Side-chain changes in a minibinder against the ferredoxin-type protein NapF

The target is NapF from Gammaproteobacteria: MTDNLSRRGFFRQASGRGDVRRPPWTGDDFTDQCTRCNACIDACPEAILIRGDGGFPEIRFDVNGCTLCGDCVAVCEEAVFDTARPAFPWHASIQSHCLALAGIHCQSCQDACDYNAIQFPPRLGSAPRPELDTDACVGCGACLPACPNNAIALEVANG

The starting binder is: QHSNLSERQRRRIRRIVFRRIFELKLKNGYPKSTFSDFREEVVEFFYDNPDYTEEEMYDIIEEMFLEYIKRQ

The two are predicted to dock like this:
Amino acid sequence: MTDNLSRRGFFRQASGRGDVRRPPWTGDDFTDQCTRCNACIDACPEAILIRGDGGFPEIRFDVNGCTLCGDCVAVCEEAVFDTARPAFPWHASIQSHCLALAGIHCQSCQDACDYNAIQFPPRLGSAPRPELDTDACVGCGACLPACPNNAIALEVANG
Amino acid sequence: QHSNLSERQRRRIRRIVFRRIFELKLKNGYPKSTFSDFREEVVEFFYDNPDYTEEEMYDIIEEMFLEYIKRQ
């Protein structure tokens, strides 16, 4: 990590490079290894990989999540992917504007989660509220487009 | 018999099939093959036969995969 002055000089409004989301099974050296050939973008069955700043692939969860299918790994001719690592460095996080937290019945995120990472435990006399198990969450992003109020963010795990 | 699966059920089947086939490709030495036509055939099989448990799906997918690679 560069010092604060270097980050401030780097972090102009233009790119937000420190916050860029990369394809699954990639590391901090992604831009050093990727040749920007776009094979992974073309291969993704969910169409969630896009050509980002500098021509480097980025991942977006506006419509679909990642199915962990590995097609991006299969088509890449470089040493970009390491499938022995966790697919993503982040987990879902429920934000305060969630409809269920405001007492409105909604379980759309649970319905989208194949990993049982989002639970609505027995209530305390009010509408059920979501609780996220960060250990169960793989970071696939499927819950993001499923949320009707855009109340799910991705946060990098500290552990 | 044709099934009237919900969109949620179809997404779950697709994710299980895609993930399992990827695991099998790595285990059996095919990291560079997508097998996209085979994978979609497997998805359609479970659309028509949706009553299997996830554990049963894992076993059936492996059987179908091993038979598929023998024909390659």
């Amino acid at each position: 990590m560069t010092d604060n002055l270097s980050r401030r000089g780097f972090f102009r409004q233009a790119s937000g490079r420190g916050d860029v989301r990369r394809p699954p099974w990639t590391g901090d050296d992604f831009t050093d290894q990727c040749t920007r050939c776009n094979a992974c973008i073309d291969a993704c069955p969910e169409a969630i990989l896009i050509r980002g700043d500098g021509g480097f692939p980025e991942i977006r969860f506006d419509v679909n999540g990642c199915t962990l299918c590995g097609d991006c790994v299969a088509v890449c001719e470089e040493a970009v992917f390491d499938t022995a690592r966790p697919a993503f460095p982040w987990h879902a996080s429920i934000q305060s504007h969630c409809l269920a937290l405001a007492g409105i019945h909604c379980q759309s995120c649970q319905d989208a989660c194949d990993y049982n990472a989002i639970q609505f435990p027995p209530r305390l006399g009010s509408a059920p509220r979501p609780e996220l198990d960060t250990d169960a969450c793989v970071g696939c992003g499927a819950c993001l487009p499923a949320c009707p109020n855009n109340a799910i963010a991705l946060e990098v795990a500290n552990g | 018999q044709h099934s009237n699966l919900s969109e949620r059920q179809r997404r779950r089947i697709r994710r299980i099939v895609f993930r399992r086939i990827f695991e099998l490709k790595l285990k059996n030495g095919y990291p560079k093959s997508t097998f996209s036509d085979f994978r979609e055939e497997v998805v359609e099989f479970f659309y028509d036969n949706p009553d299997y448990t996830e554990e049963e799906m894992y076993d059936i997918i492996e059987e179908m995969f091993l038979e598929y690679i023998k024909r390659q």

Every structure and every effect on binding here comes from computational prediction, and none has been measured.

1. The first design changes L26T and K32P in the binder. L26, on helix 1, only grazes target T83, while K32, in the following loop, hydrogen-bonds to the backbone of target V73 and C76 and rests against A74. With these changes, predicted affinity falls sharply, and the starting design remains the incumbent, the best so far. The variant cannot be placed reliably on the target. Losing the lysine's hydrogen bonds is a plausible cause, though the two changes are not separated.

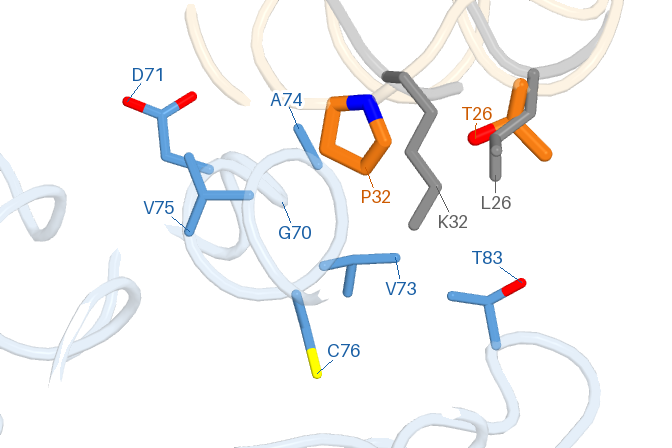
K32P and L26T laid onto the earlier pose near target V73, A74, C76 and T83, with old side chains gray, new ones orange and target residues blue. Only one of the repeated predictions is pictured each time, with dashes for its possible hydrogen bonds; the discussion ignores those that don't recur across predictions.

2. Next come R8A and K32I. Binder R8 lies against target D111, forming a salt bridge and a backbone hydrogen bond, and K32 holds the backbone of target V73 and C76. Were the binder to take on both, the expected result would be a large loss of binding. No trustworthy pose emerges. Each change removes a positive charge and a hydrogen-bond donor, so either could be responsible.

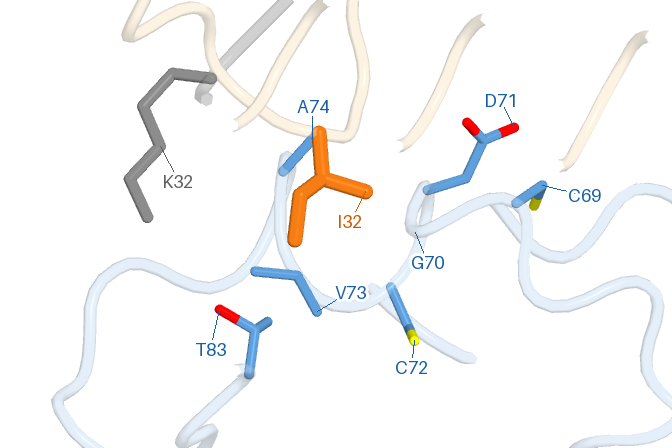
K32I laid onto the earlier pose, near target D71, V73 and A74.

3. K32M alone replaces the lysine that reaches target V73, A74 and C76. For this variant, the modelled interface binds far worse, and its geometry is uncertain. Methionine has a similarly long, flexible side chain but no ammonium group. That suggests the charged tip is what counts, probably because it donates hydrogen bonds to the target's backbone carbonyls.

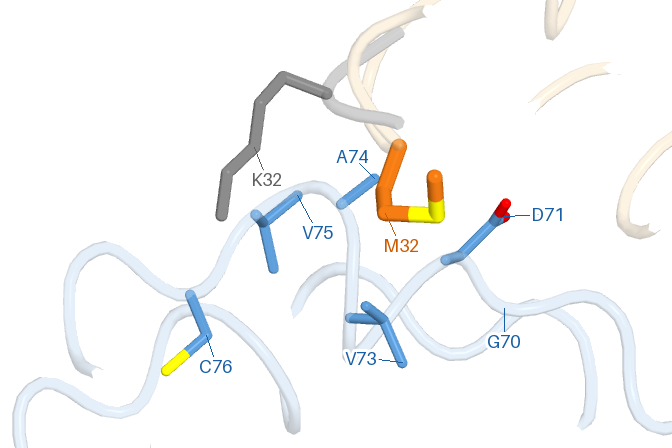
K32M laid onto the earlier pose, beside target V73, A74 and C76.

4. S33M and T34H alter the same binder loop, where S33 brushes target A74 and T34 sits against target D71. The pair seems to leave predicted affinity about intact, and the incumbent stays. Neither new side chain keeps a consistent contact, so the original contacts probably contribute little, despite being next to K32.

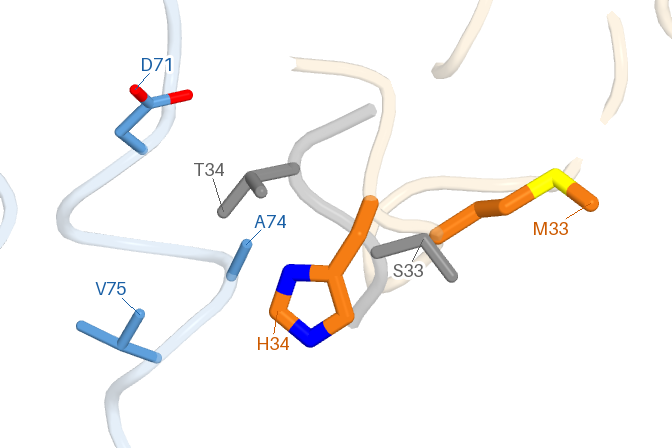
S33M and T34H with target D71, A74 and V75.

5. This design combines F18Y and R39Y. Binder F18 lies across target P45, T67 and C69, and R39, on the binder's helix 2, forms a salt bridge with target D71. The computed call on binding is strongly unfavorable. There is no dependable pose to inspect. The lost charge pair, the added hydroxyl at position 18, or both could explain it.

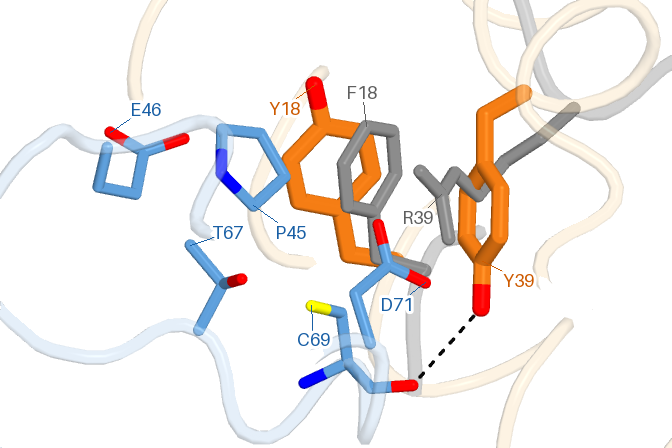
F18Y and R39Y with target P45, T67, C69 and D71.

6. P31L and D51N change two binder loop residues: P31 just reaches target A74, and D51 has no regular partner on the target. Together they make predicted binding stronger, and this becomes the incumbent, carrying both forward. L31 now nestles against target V73, while N51 remains unengaged. The added hydrophobic contact is the likelier explanation, but neither change is tested alone.

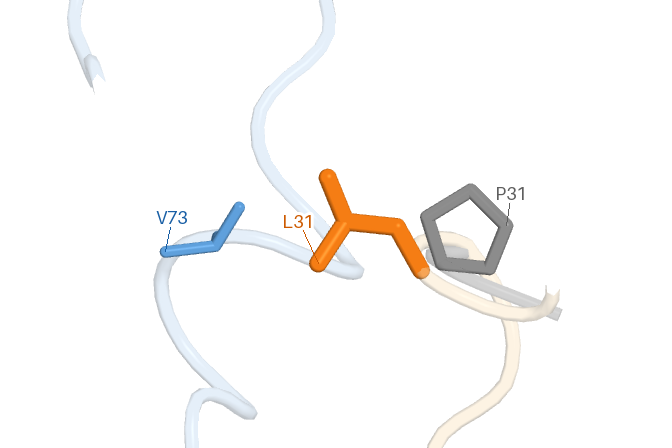
P31L with target V73.

7. E7K reverses a charge on the binder's helix 1, at a position with no persistent target contact. With this change, computed affinity holds about steady, and it is not kept. The lysine finds no partner either, so extra positive charge here presumably sits too far from the target to matter.

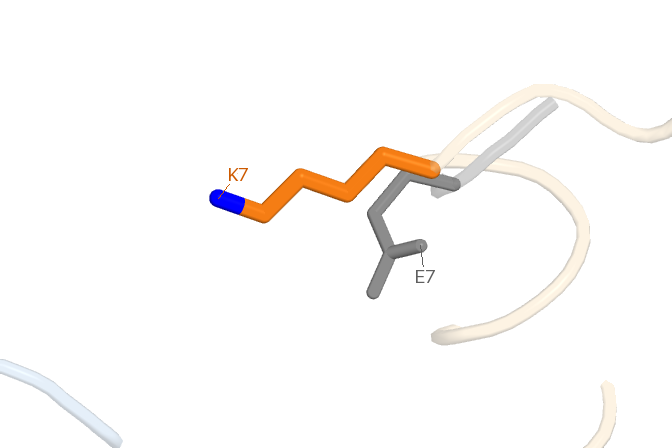
E7K, with no target residue near enough to be drawn.

8. K32R and T34S are both conservative changes. Binder K32 bonds to the backbone of target V73 and C76 and touches A74, while T34 meets target D71. Were the binder to adopt them, the prediction would be much weaker binding. R32 retains only the bond to target C76, S34 has no lasting contact, and binder F18 loses touch with target T67. Since design 4 tolerates a change at T34, the arginine is the main suspect: its broad, flat tip may not fit where lysine's compact one does.

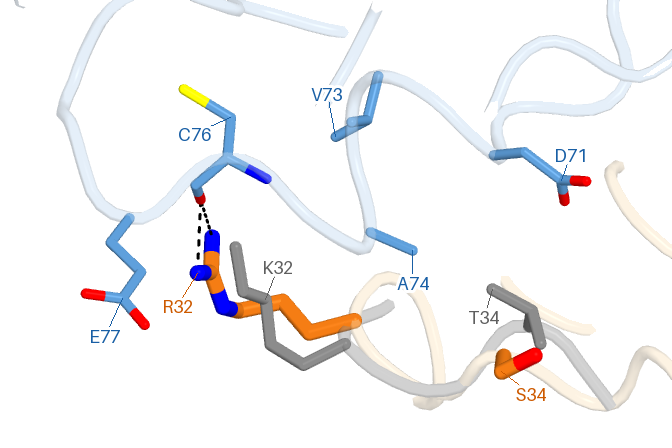
K32R and T34S with target D71, V73, A74 and C76.

9. R8K and R19M replace helix 1 arginines that, in the incumbent, lean on target D111 and Y115 respectively. For this variant, the interface is predicted to bind worse. Yet K8 still touches target D111 and adds a salt bridge to it, and M19 still meets target Y115. The contacts do not explain the decline.

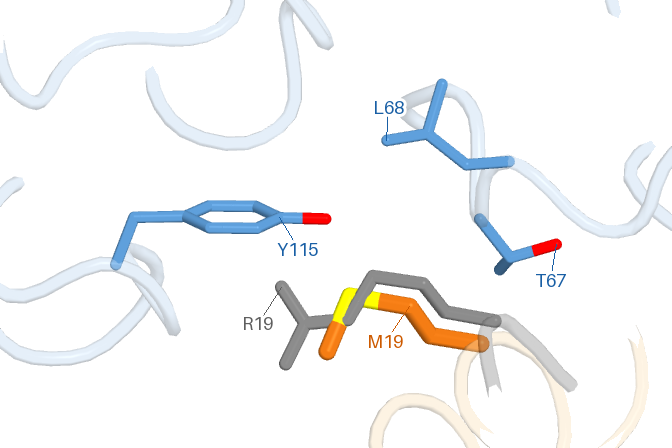
R19M with target T67, L68 and Y115.

10. F18Y is now paired with R39P, altering the ring over target P45, T67 and C69 and the arginine paired with target D71. The combination seems to diminish modelled affinity greatly. Y18 keeps the ring's contacts, but P39 makes none that persist. Binder K25 picks up a salt bridge to target D71 and binder R15 settles against target A112, evidently without compensating. Losing the arginine is a likely cause, and proline may also disturb helix 2.

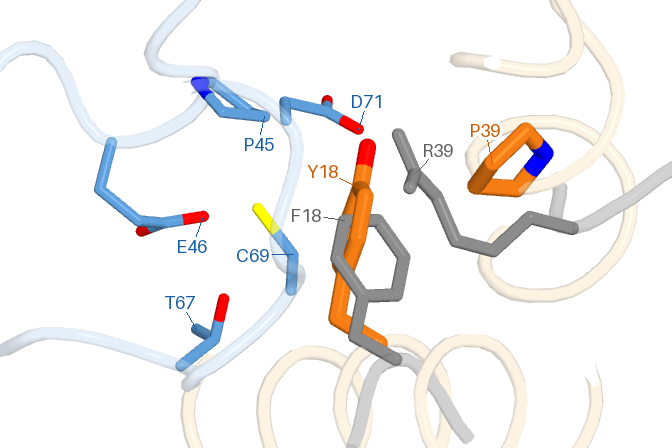
F18Y and R39P with target P45, T67, C69 and D71.

11. R39I changes only the binder arginine that pairs with target D71. Evaluated for its predicted effect on binding, it is strongly unfavorable. The binder has no well-defined placement. A short, branched hydrocarbon cannot pair with a carboxylate, which points to the salt bridge as an anchor. It also means designs 5 and 10 say little about F18Y itself.

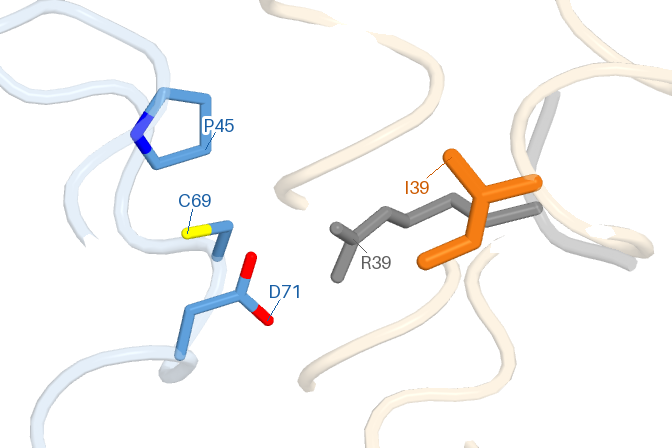
R39I with target P45, C69 and D71.

12. R14F puts an aromatic ring where the binder's helix 1 has a salt bridge to target E46. It makes computed binding no different to speak of, so the incumbent stands. F14 lies against target E46 and T67, binder R11 takes over the salt bridge, and binder F18 loses its contact with target T67. A neighboring arginine able to step in may be why this charge is dispensable.

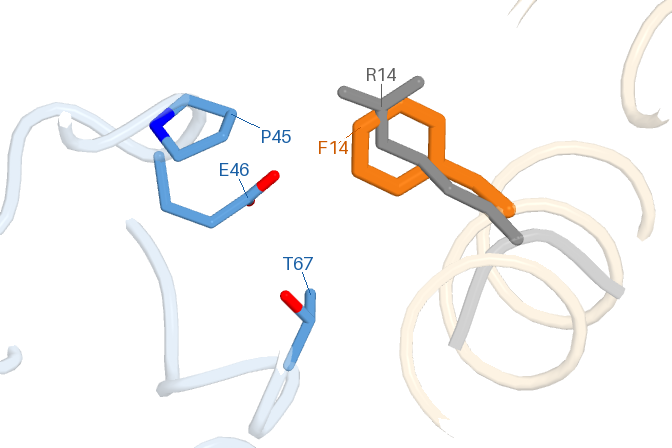
R14F with target P45, E46 and T67.

13. R12L and R15Y also fall on helix 1. Binder R12 only skims target D114, whereas R15 rests on that aspartate, forms a salt bridge with it and hydrogen-bonds to the backbone of target A112. Modified this way, the binder drops steeply in predicted affinity, and no reliable complex results. R15 has more to lose and is probably the larger factor, although it is not changed on its own.

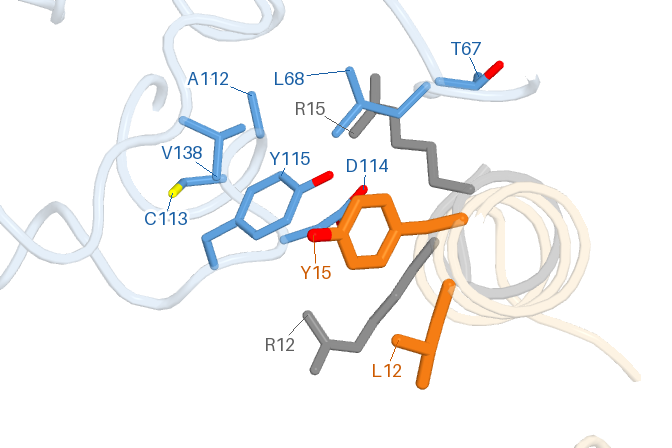
R15Y and R12L laid onto the earlier pose, near target A112, D114 and Y115.

14. R39F places a phenyl ring at the binder position that bridges to target D71. Were the binder to take it on, a large loss of binding would be expected. The pose is again unresolved. Tyrosine, proline, isoleucine and phenylalanine differ in shape but all lack positive charge, so bulk apparently cannot replace the ion pair.

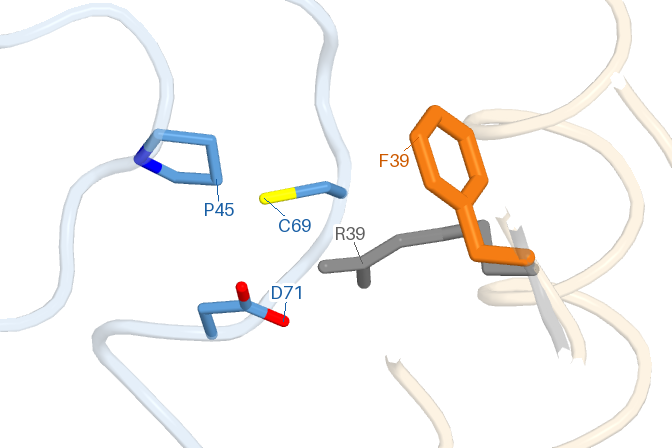
R39F laid onto the earlier pose, near target P45, C69 and D71.

15. R8K appears here with K25E. Binder R8 touches target D111, and K25 sits at the fringe of target C69 and D71. For this variant, the interface is computed to bind far worse, with no credible pose. A glutamate near target D71 may be repelled by it. However, R8K is also in design 9, so a share of the loss could belong to it.

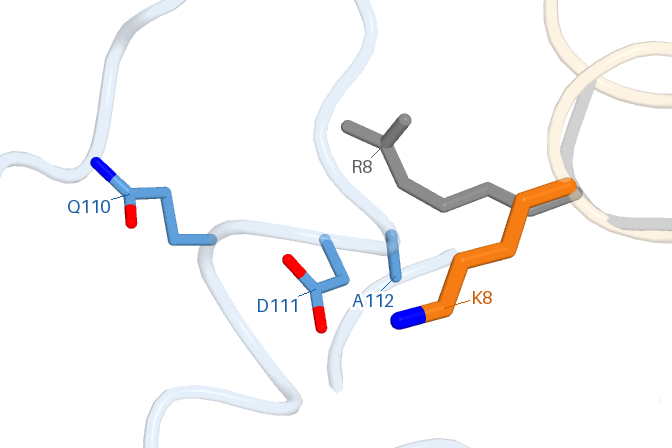
R8K laid onto the earlier pose, beside target Q110, D111 and A112.

16. F18H exchanges the binder's phenyl ring over target P45, T67 and C69 for an imidazole. It makes predicted binding much stronger, and the new incumbent carries it along with P31L and D51N. H18 keeps the same packing partners and adds a hydrogen bond to target T67. Histidine likely suits this partly polar patch because it offers a flat face and a well-placed ring nitrogen. The tyrosine in design 10, with its polar group farther out, shows no such bond.

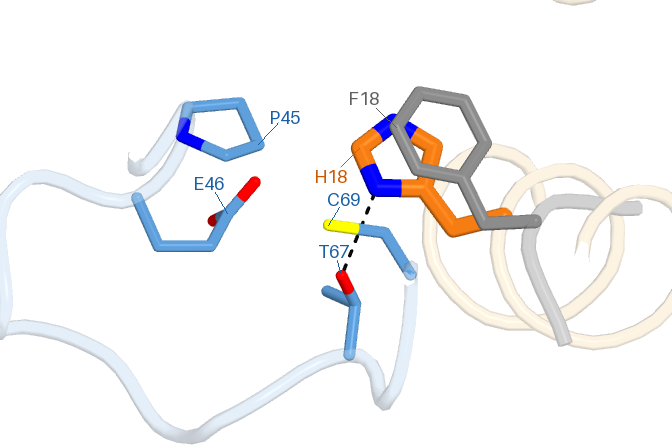
F18H with target P45, E46, T67 and C69.

17. R8I and F22Y change the binder arginine beside target D111 and the ring that sits among target W25, C69, G70 and T83. The call on predicted binding is neutral, and neither is kept. I8 makes no stable contact, Y22 keeps all its target partners except T83, and binder L31 slips off target V73. Unless the changes offset each other, R8 is dispensable here and position 22 has room for a hydroxyl. The L31 contact does not look essential either.

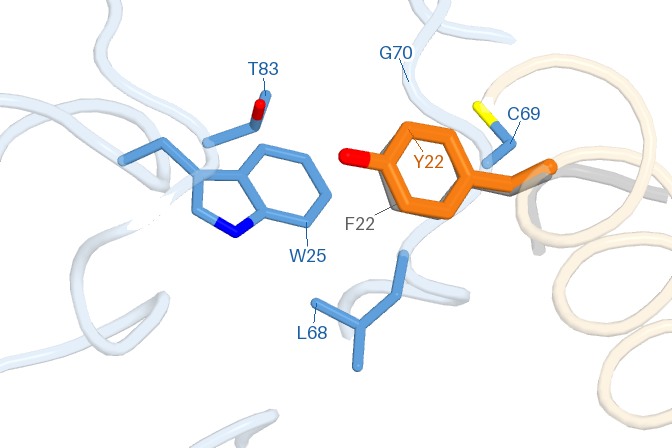
F22Y with target W25, C69, G70 and T83.

The best design overall is design 16, which carries F18H, P31L and D51N and is predicted to bind far better than the start, with a confidently modelled interface.

Its sequence is: QHSNLSERQRRRIRRIVHRRIFELKLKNGYLKSTFSDFREEVVEFFYDNPNYTEEEMYDIIEEMFLEYIKRQ

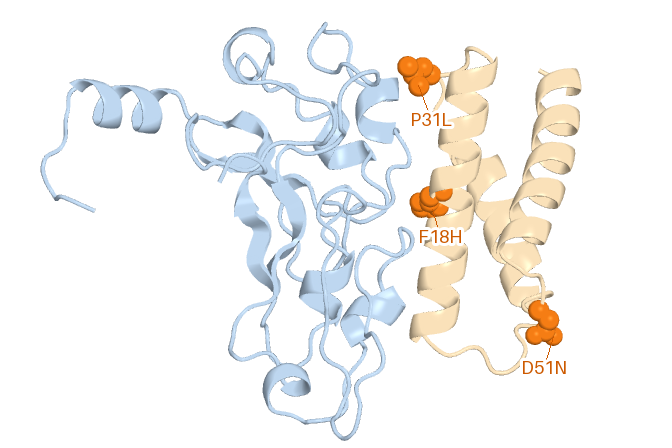
The whole final complex, with the target pale blue, the binder pale orange, and the side chains changed by F18H, P31L and D51N as orange spheres.

Against NapF, the predictions favor a few precisely placed polar groups around an aromatic contact patch. The clearest are a lysine at binder position 32 for the backbone of target V73 and C76, an arginine at 39 for target D71, and a histidine at 18 that covers target P45 and C69 while hydrogen-bonding to T67. Less directly, they support an arginine at binder position 15 for target A112 and D114, and a leucine at 31 near target V73 and T83. Phenylalanine or tyrosine appears to serve at binder position 22, against target W25, C69 and G70, though nothing nonaromatic is tried there.

Binder positions 7, 14, 33 and 34 tolerate the changes in the neutral designs, and the evidence at 8 is mixed. The predictions argue against uncharged replacements at 32 or 39 and, from paired changes only, against arginine at 32, tyrosine at 15 and an acidic side chain at 25.